Q: The target is an SCP domain-containing protein from unclassified Roseateles: MRRTTFLQLLRAGLLAGLATAATAQEAPRQPPGCDPDVEQALALANALRQEARHCGARAFEAARPLRWSGALQTSARRFAAELAARGELSHQGLSSPTLRERVRDTGYVLRAVGENLAAGPLGLDEAFSLWTASEEHCANLMRADFEELGLACVSASGRYERFWVLHLAAPARRF

The starting minibinder is: DEEEIAELEAELRAALAAGELPPLSLLLAIHKASAASTDPSIKRLRALAKEKIKPYHFGAKRARDGDDEEVEGDQ

This is the structural model for those sequences.
């Protein structure tokens, strides 16, 4: 008795889901640079402040719009470059150990200052989404006493690729 | 938006099983999609996403002129 072969053809329904796998392409060879557009950065920060919101469990009223500060951009860029070279996030500086010192080194006469850090965001939208997802970073963005901001992004090699520093401040009043 | 959350959870768990740092965009999408839920399993997923976000940021910092202490927060 030689072999018995049964061939049964079942029609399978065709469900072709269009799954587009995003092909990761290595970026073209160009200088590292991810400094945000000033107008876009300011617009994002002020859009958040324009409405009352919760940062985690904490409620914040709408706050006055911030202004851009070249001095705070300078302090932010210097620290972003340091963090990028170190490959890590820390509020502890090597050249200027404290947040107050980093801001004062620009000649900014401060009354109050805040610092938000990020590593990894590919752009402004991700950086601000990351900060608003964190109670204390969101609280810094919503503080009514801050009047000015500066923000910088520095590219680095390594897993984070980009380091972001946001400085928020209230200048000292002069009469 | 149960189906979106389930897809996002599957992606997160695949990245973790591969021993990879989950993409920030995935973690932020989970955080956004889960914001209004009272479902305990979705709240646990939101907490997991928030924990995996921590390597992308550090505690916030504040200081005042004349203070010797700086306030740190880790969220």

A: All structures and binding effects here are computed predictions that experiments would have to confirm.

Q: Is swapping the binder's arginine 62 to histidine likely to harm binding?

A: No, it is predicted to help, and it becomes the baseline. On the binder's strand, Arg62 forms a salt bridge with target Glu136 and a hydrogen bond with Asn140, but lies near the target's positive Arg58 and Arg143. His62 gives up those bonds and still rests against Arg143, so relief from repulsion may explain the gain. Binder Arg64 and Glu70 also gain contacts with target Arg100.

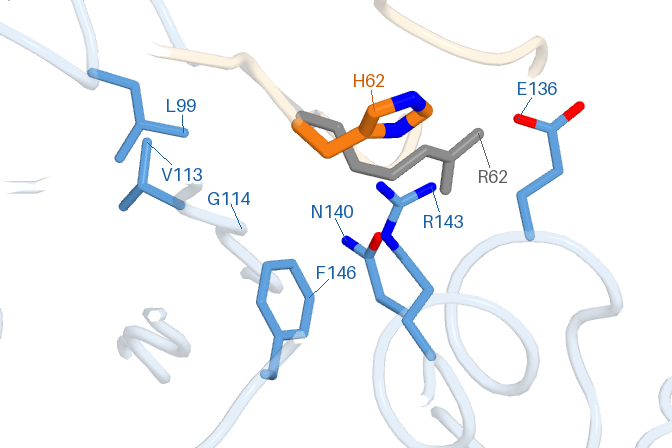
Arginine 62 (gray) to histidine (orange), with target residues in blue, including Glu136, Asn140 and Arg143. In every panel, a dashed line is a polar contact in that particular model; a bond that most other predictions lack is treated as absent in the text.

Q: Would histidine 62 to asparagine hurt the binder's grip?

A: Yes, modelled binding weakens, so His62 stays. Asparagine hydrogen-bonds to target Asn140 and Arg143, but the packing against Arg143 goes, as do contacts elsewhere with target His91, Leu99 and Arg100. A largely neutral ring seems to suit this spot better than extra hydrogen bonds.

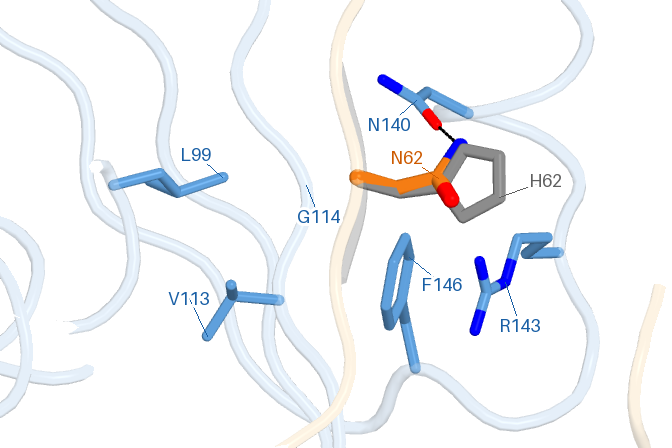
Histidine 62 to asparagine, beside target Asn140 and Arg143.

Q: Does histidine 31 to tyrosine, with histidine 57 to methionine, weaken or strengthen the grip?

A: Neither: the prediction is essentially unchanged, and the baseline stands. In the binder's second helix, Tyr31 keeps the contact with target Ala133 and adds a hydrogen bond to its backbone. Loop residue Met57 retains target Leu130 and His137 and adds Trp131 and Ser134. Binder Ala60 loses its backbone hydrogen bond to His137, perhaps offsetting these additions.

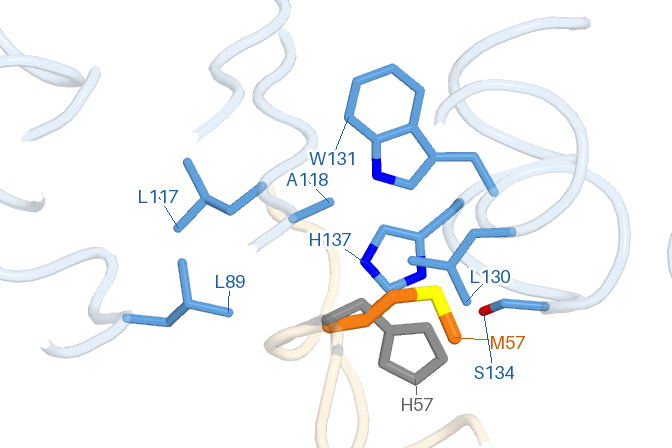
Histidine 57 to methionine, among target Leu130, Trp131, Ser134 and His137.

Q: Is alanine 60 to histidine, with aspartate 74 to alanine, likely to be harmful?

A: Yes, the prediction is far worse, and both are dropped. Binder Ala60 nestles against target Glu136 and His137, while binder Asp74 only grazes Glu136. The variant cannot be placed reliably on the target, so its contacts are unknown, and this round cannot separate the two loop swaps.

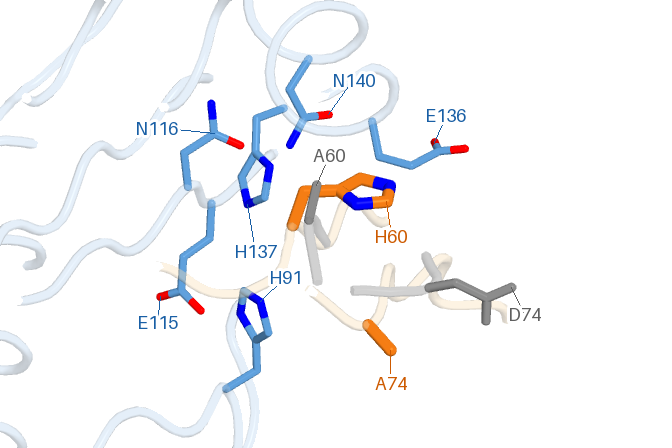
Alanine 60 to histidine and aspartate 74 to alanine, with target Glu136, His137 and Asn140.

Q: Would alanine 60 to tyrosine alone hurt the grip?

A: Yes, predicted binding falls sharply, so Ala60 stays. Again no dependable bound arrangement emerges. The space by target Glu136 and His137 probably admits a methyl group but not a ring, which could explain the previous round too.

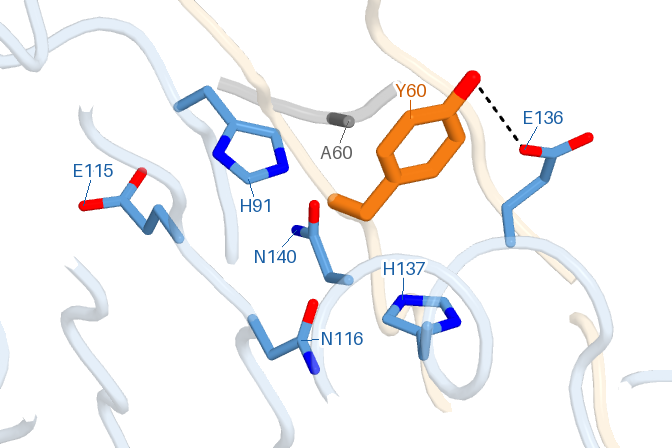
Alanine 60 to tyrosine, with target Glu136, His137 and Asn140.

Q: Does histidine 57 to valine, with lysine 61 to glycine, loosen or tighten binding?

A: It is predicted to loosen it, and neither is kept. Val57 still meets target Leu130 and His137. On the strand, Gly61 preserves backbone pairing with target Glu115 but loses lysine's packing against His91 and Leu99, and binder His62 loses its contact with target Arg143. Lost packing and a floppier strand are plausible causes, though valine may contribute.

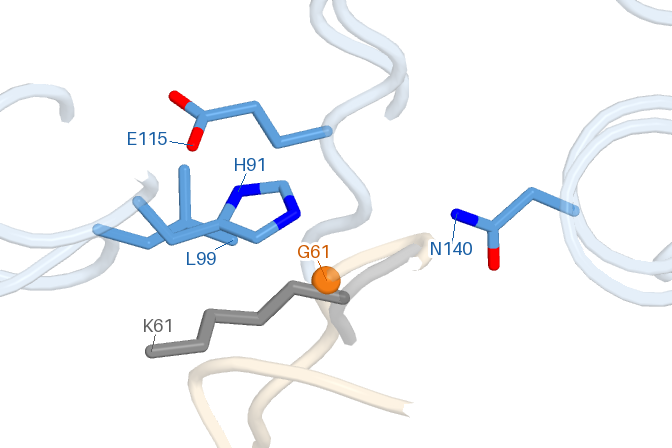
Lysine 61 to glycine, near target His91, Leu99, Glu115 and Asn140.

Q: Is aspartate 67 to tryptophan likely to harm binding?

A: Yes, the computed loss is large, so Asp67 remains. Its backbone hydrogen-bonds to target Arg100, whereas tryptophan finds no lasting partner, and binder Glu72 leaves target His91. A bulky ring replacing a small acid may unsettle this loop beside a positive patch of the target.

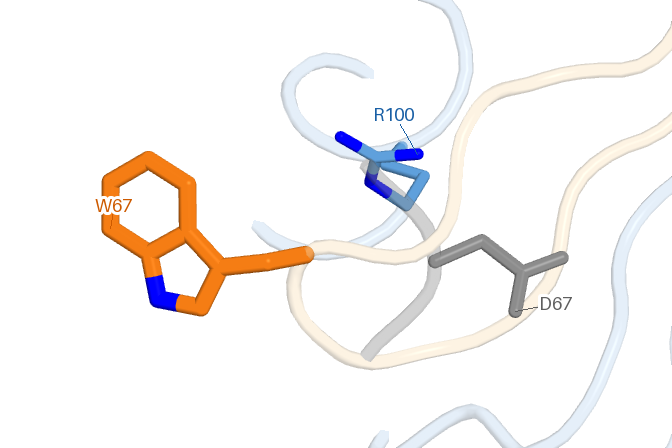
Aspartate 67 to tryptophan, with target Arg100.

Q: Would histidine 31 to serine, with histidine 57 to methionine, hurt the grip?

A: Yes, it is expected to weaken, and the baseline holds. Ser31 loses the contact with target Ala133, while Met57 touches target Leu130, Ser134 and His137. Binder Tyr56 also slips off Leu130, and binder Ala60 loses its bond to His137. Since Met57 paired with Tyr31 is neutral, position 31 seems to need enough size to reach Ala133.

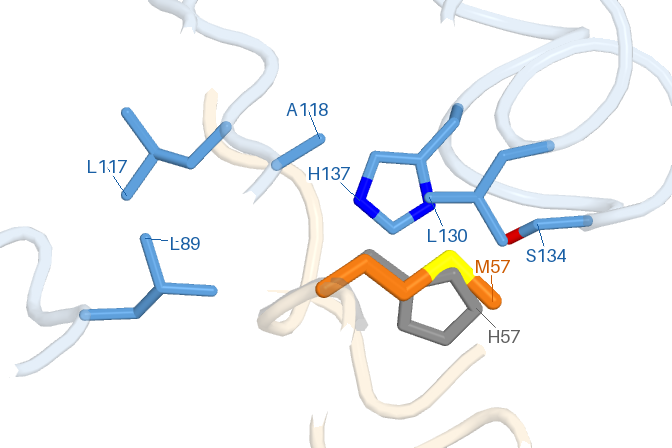
Histidine 57 to methionine, near target Leu130, Ser134 and His137.

Q: Does histidine 57 to tyrosine, with phenylalanine 58 to lysine, weaken or strengthen binding?

A: It strengthens predicted binding, and both swaps join the baseline. Tyr57 adds target Ser134 to histidine's contacts with Leu130 and His137. Lys58 keeps the packing against target His91 and the backbone bond to His137, but here lacks phenylalanine's contacts with Leu89 and Ser90. Tyrosine may cover the target helix better, though neither swap can be credited alone.

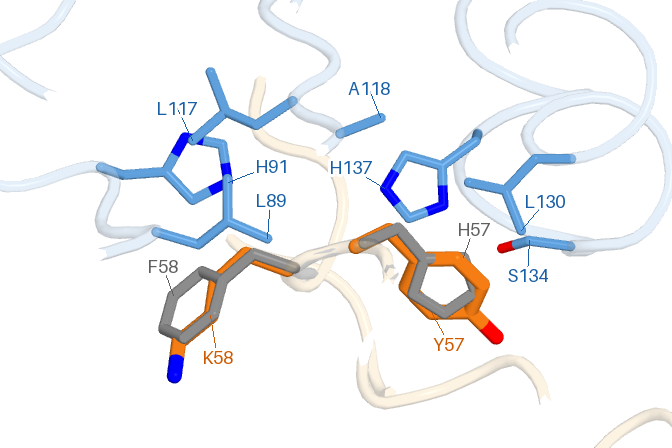
Histidine 57 to tyrosine and phenylalanine 58 to lysine, with target His91, Leu130, Ser134 and His137.

Q: Is aspartate 65 to tyrosine, with aspartate 74 to glutamate, likely to be harmful?

A: No, the pair is predicted to be neutral, and is not carried forward. Loop residue Tyr65 loses the salt bridge to target Arg104 and the contact with Leu110, but keeps packing and backbone pairing with Arg111, which may matter more. Binder position 74 still only brushes target Glu136.

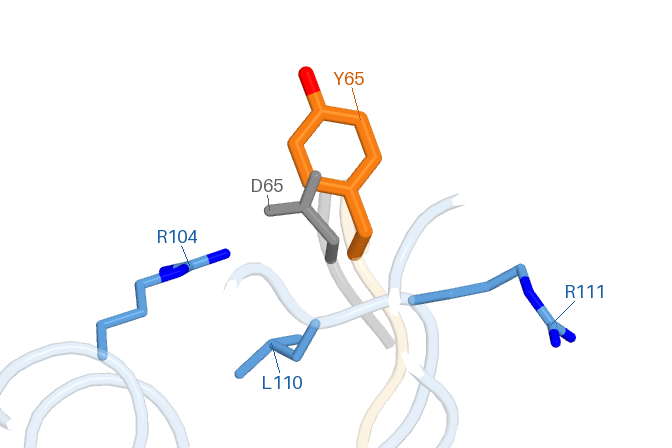
Aspartate 65 to tyrosine, beside target Arg104, Leu110 and Arg111.

Q: Would glycine 66 to tyrosine hurt the grip?

A: Yes, the modelled grip weakens, so Gly66 stays. Glycine skims target Arg100 and Arg104, while tyrosine makes no stable contact. Binder Asp67 and Glu70 lose, respectively, a hydrogen bond and a salt bridge to Arg100, suggesting that glycine lets the loop bend around that arginine.

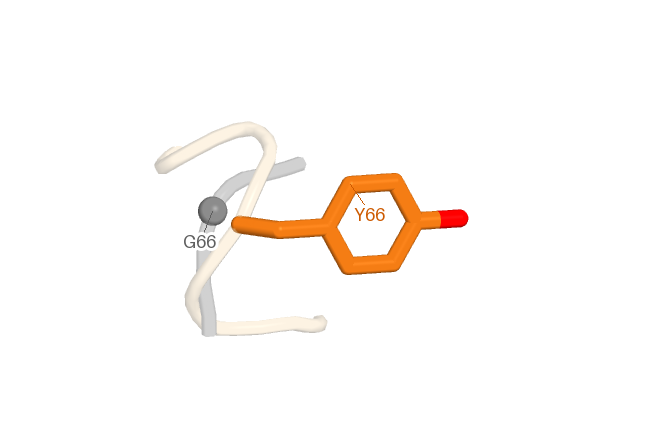
Glycine 66 to tyrosine, with the old binder overlaid on the new pose.

Q: Does lysine 50 to histidine, with alanine 60 to glutamine, weaken or strengthen the grip?

A: It greatly weakens the predicted grip, and both are discarded. Position 50, in the binder's third helix, hardly reaches target Ala133 either way. Gln60 keeps alanine's contacts and adds packing and a hydrogen bond with target Asn140, so the contacts don't explain the loss. It does fit the other enlargements of Ala60, although His50 may play a part.

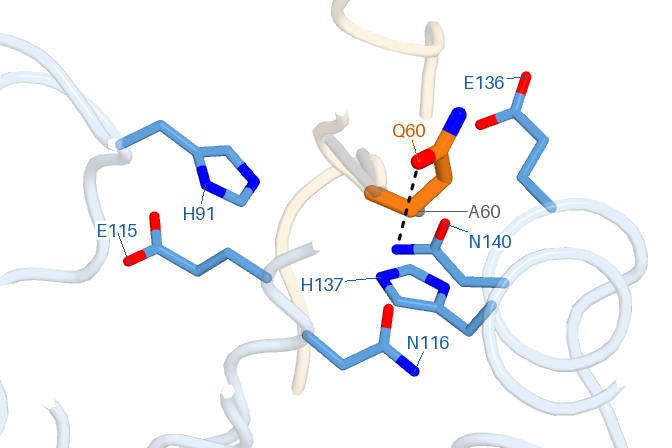
Alanine 60 to glutamine, among target Glu136, His137 and Asn140.

Q: Is leucine 24 to valine likely to harm binding?

A: Yes, it is predicted to, and Leu24 remains. In the second helix, valine keeps leucine's contact with target Pro121 and adds Gly120. However, binder Tyr56 trades target Leu130 for Tyr160, and binder Lys58 leaves target His91. The shorter, branched side chain may shift how the binder sits.

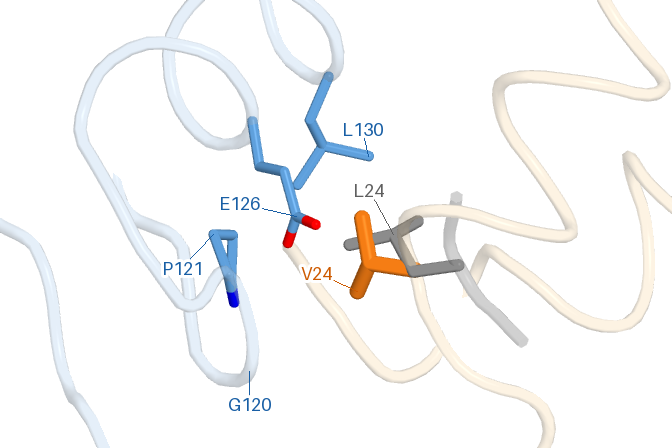
Leucine 24 to valine, near target Gly120, Pro121 and Leu130.

Q: Would leucine 24 to phenylalanine, with lysine 58 to arginine, hurt the grip?

A: Yes, computed binding drops steeply, so neither is kept. Phe24 spreads from target Pro121 to Gly120 and Glu126, and binder Arg58 moves from target His91 to Leu89. Binder Tyr56 again loses target Leu130, and binder Tyr57 loses target Ser134. The larger residues may displace these tyrosines, but their separate effects are unknown.

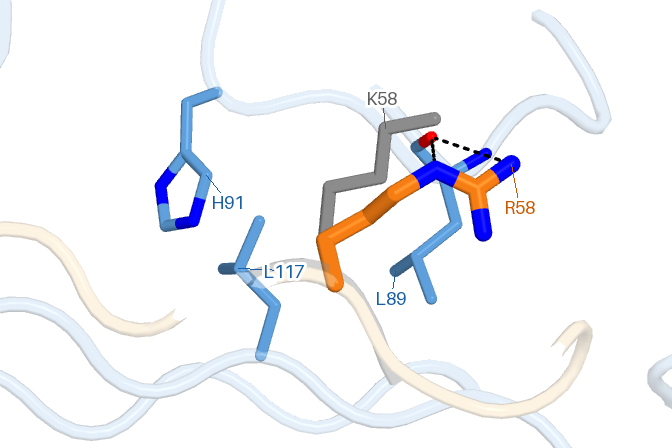
Lysine 58 to arginine, beside target Leu89, His91 and Leu117.

Q: Does arginine 64 to proline, with glutamate 72 to aspartate, loosen or tighten binding?

A: It loosens modelled binding, leaving the baseline unchanged. On the strand, Pro64 keeps the backbone bond to target Arg100 and removes a positive charge near Arg143. The shorter Asp72 loses target His91, and binder Glu70 loses target Thr98 and Leu99. Either proline's rigidity or the shortened acid could be disturbing the binder's tail.

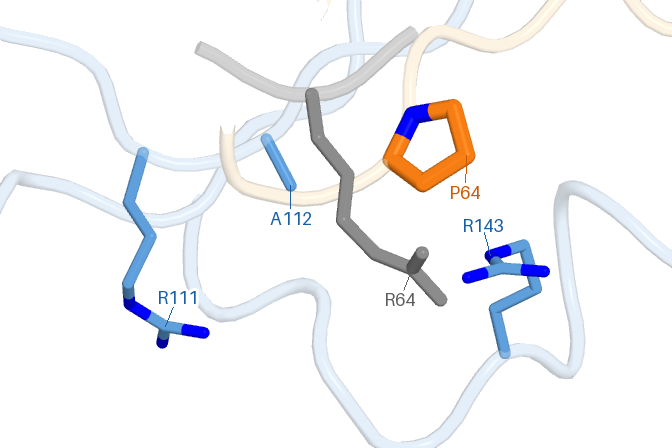
Arginine 64 to proline, near target Arg111, Ala112 and Arg143.

Q: Is lysine 58 to glycine, with glutamate 72 to glutamine, likely to be harmful?

A: Yes, weaker binding is expected, and both are dropped. Gln72 still touches target His91, but Gly58 no longer does, keeping only its backbone bond to target His137. Binder Ala60 loses its own bond to His137. A more flexible loop may be responsible, though the lost charges could also matter.

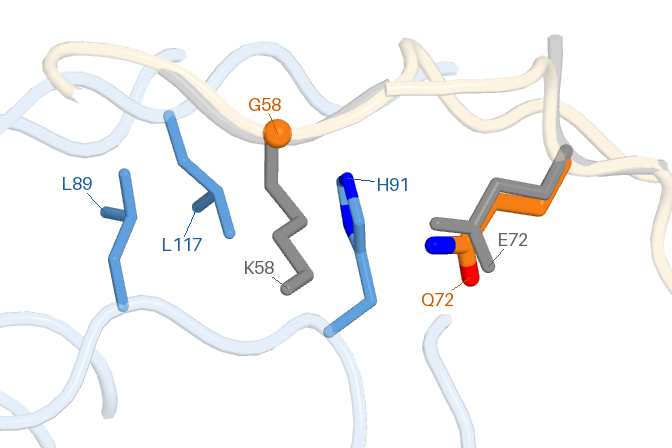
Lysine 58 to glycine and glutamate 72 to glutamine, with target Leu89, His91 and Leu117.

Q: Would isoleucine 53 to methionine hurt the grip?

A: No, it improves the predicted grip and enters the baseline. From the third helix, isoleucine touches target Leu130, while methionine spans both Leu130 and Ala133. Binder Leu24 now also reaches Leu130, and binder Ala60 gains a backbone bond to target Glu136. The longer, flexible side chain probably fits this hydrophobic patch more closely.

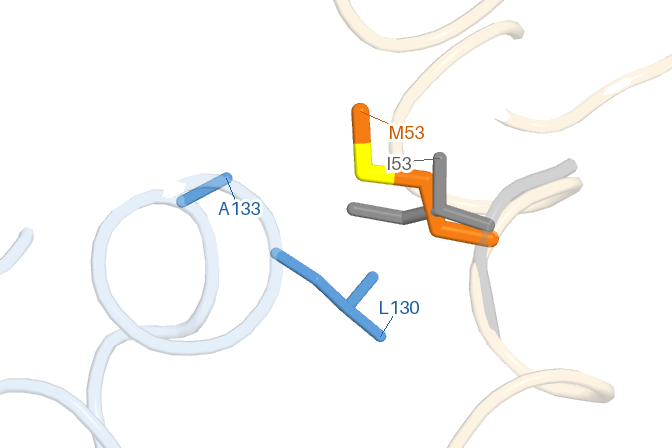
Isoleucine 53 to methionine, beside target Leu130 and Ala133.

Q: Which design is best overall?

A: The one carrying Met53, Tyr57, Lys58 and His62, predicted to bind far better than the start: DEEEIAELEAELRAALAAGELPPLSLLLAIHKASAASTDPSIKRLRALAKEKMKPYYKGAKHARDGDDEEVEGDQ

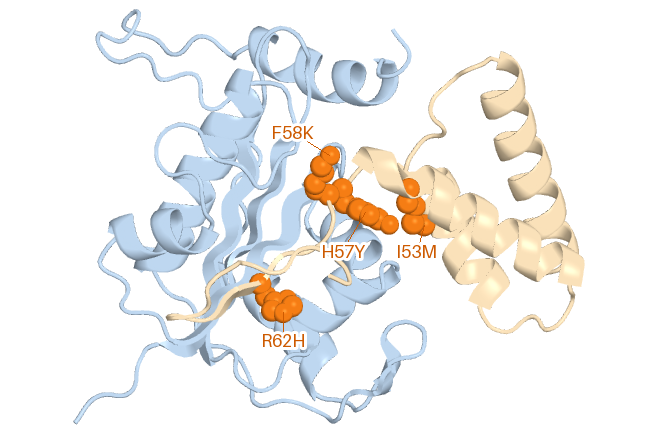
The final complex, with the target pale blue, the binder pale orange and the changed side chains as orange spheres.

Q: What does this target want from a binder?

A: The predictions favor hydrophobic and aromatic cover over target Pro121, Leu130, Ala133 and His137. On the binder, that means leucine at 24, a ring at 31, methionine at 53 and tyrosines at 56 and 57, with Tyr57 supported only in combination with Lys58. They also favor binder residues 61, 63 and 65 pairing their backbones with target Glu115, Val113 and Arg111, with a long side chain at 61 and histidine at 62. Beyond the strand, binder Gly66, Asp67 and Glu70 appear to suit the surroundings of target Arg100.

They argue against enlarging binder Ala60, placing arginine at 62, adding bulky rings at 66 or 67 and, less certainly, using glycine at 58 or 61. Extra contacts alone do not ensure better predicted binding, particularly when binder Tyr56 is drawn away from target Leu130.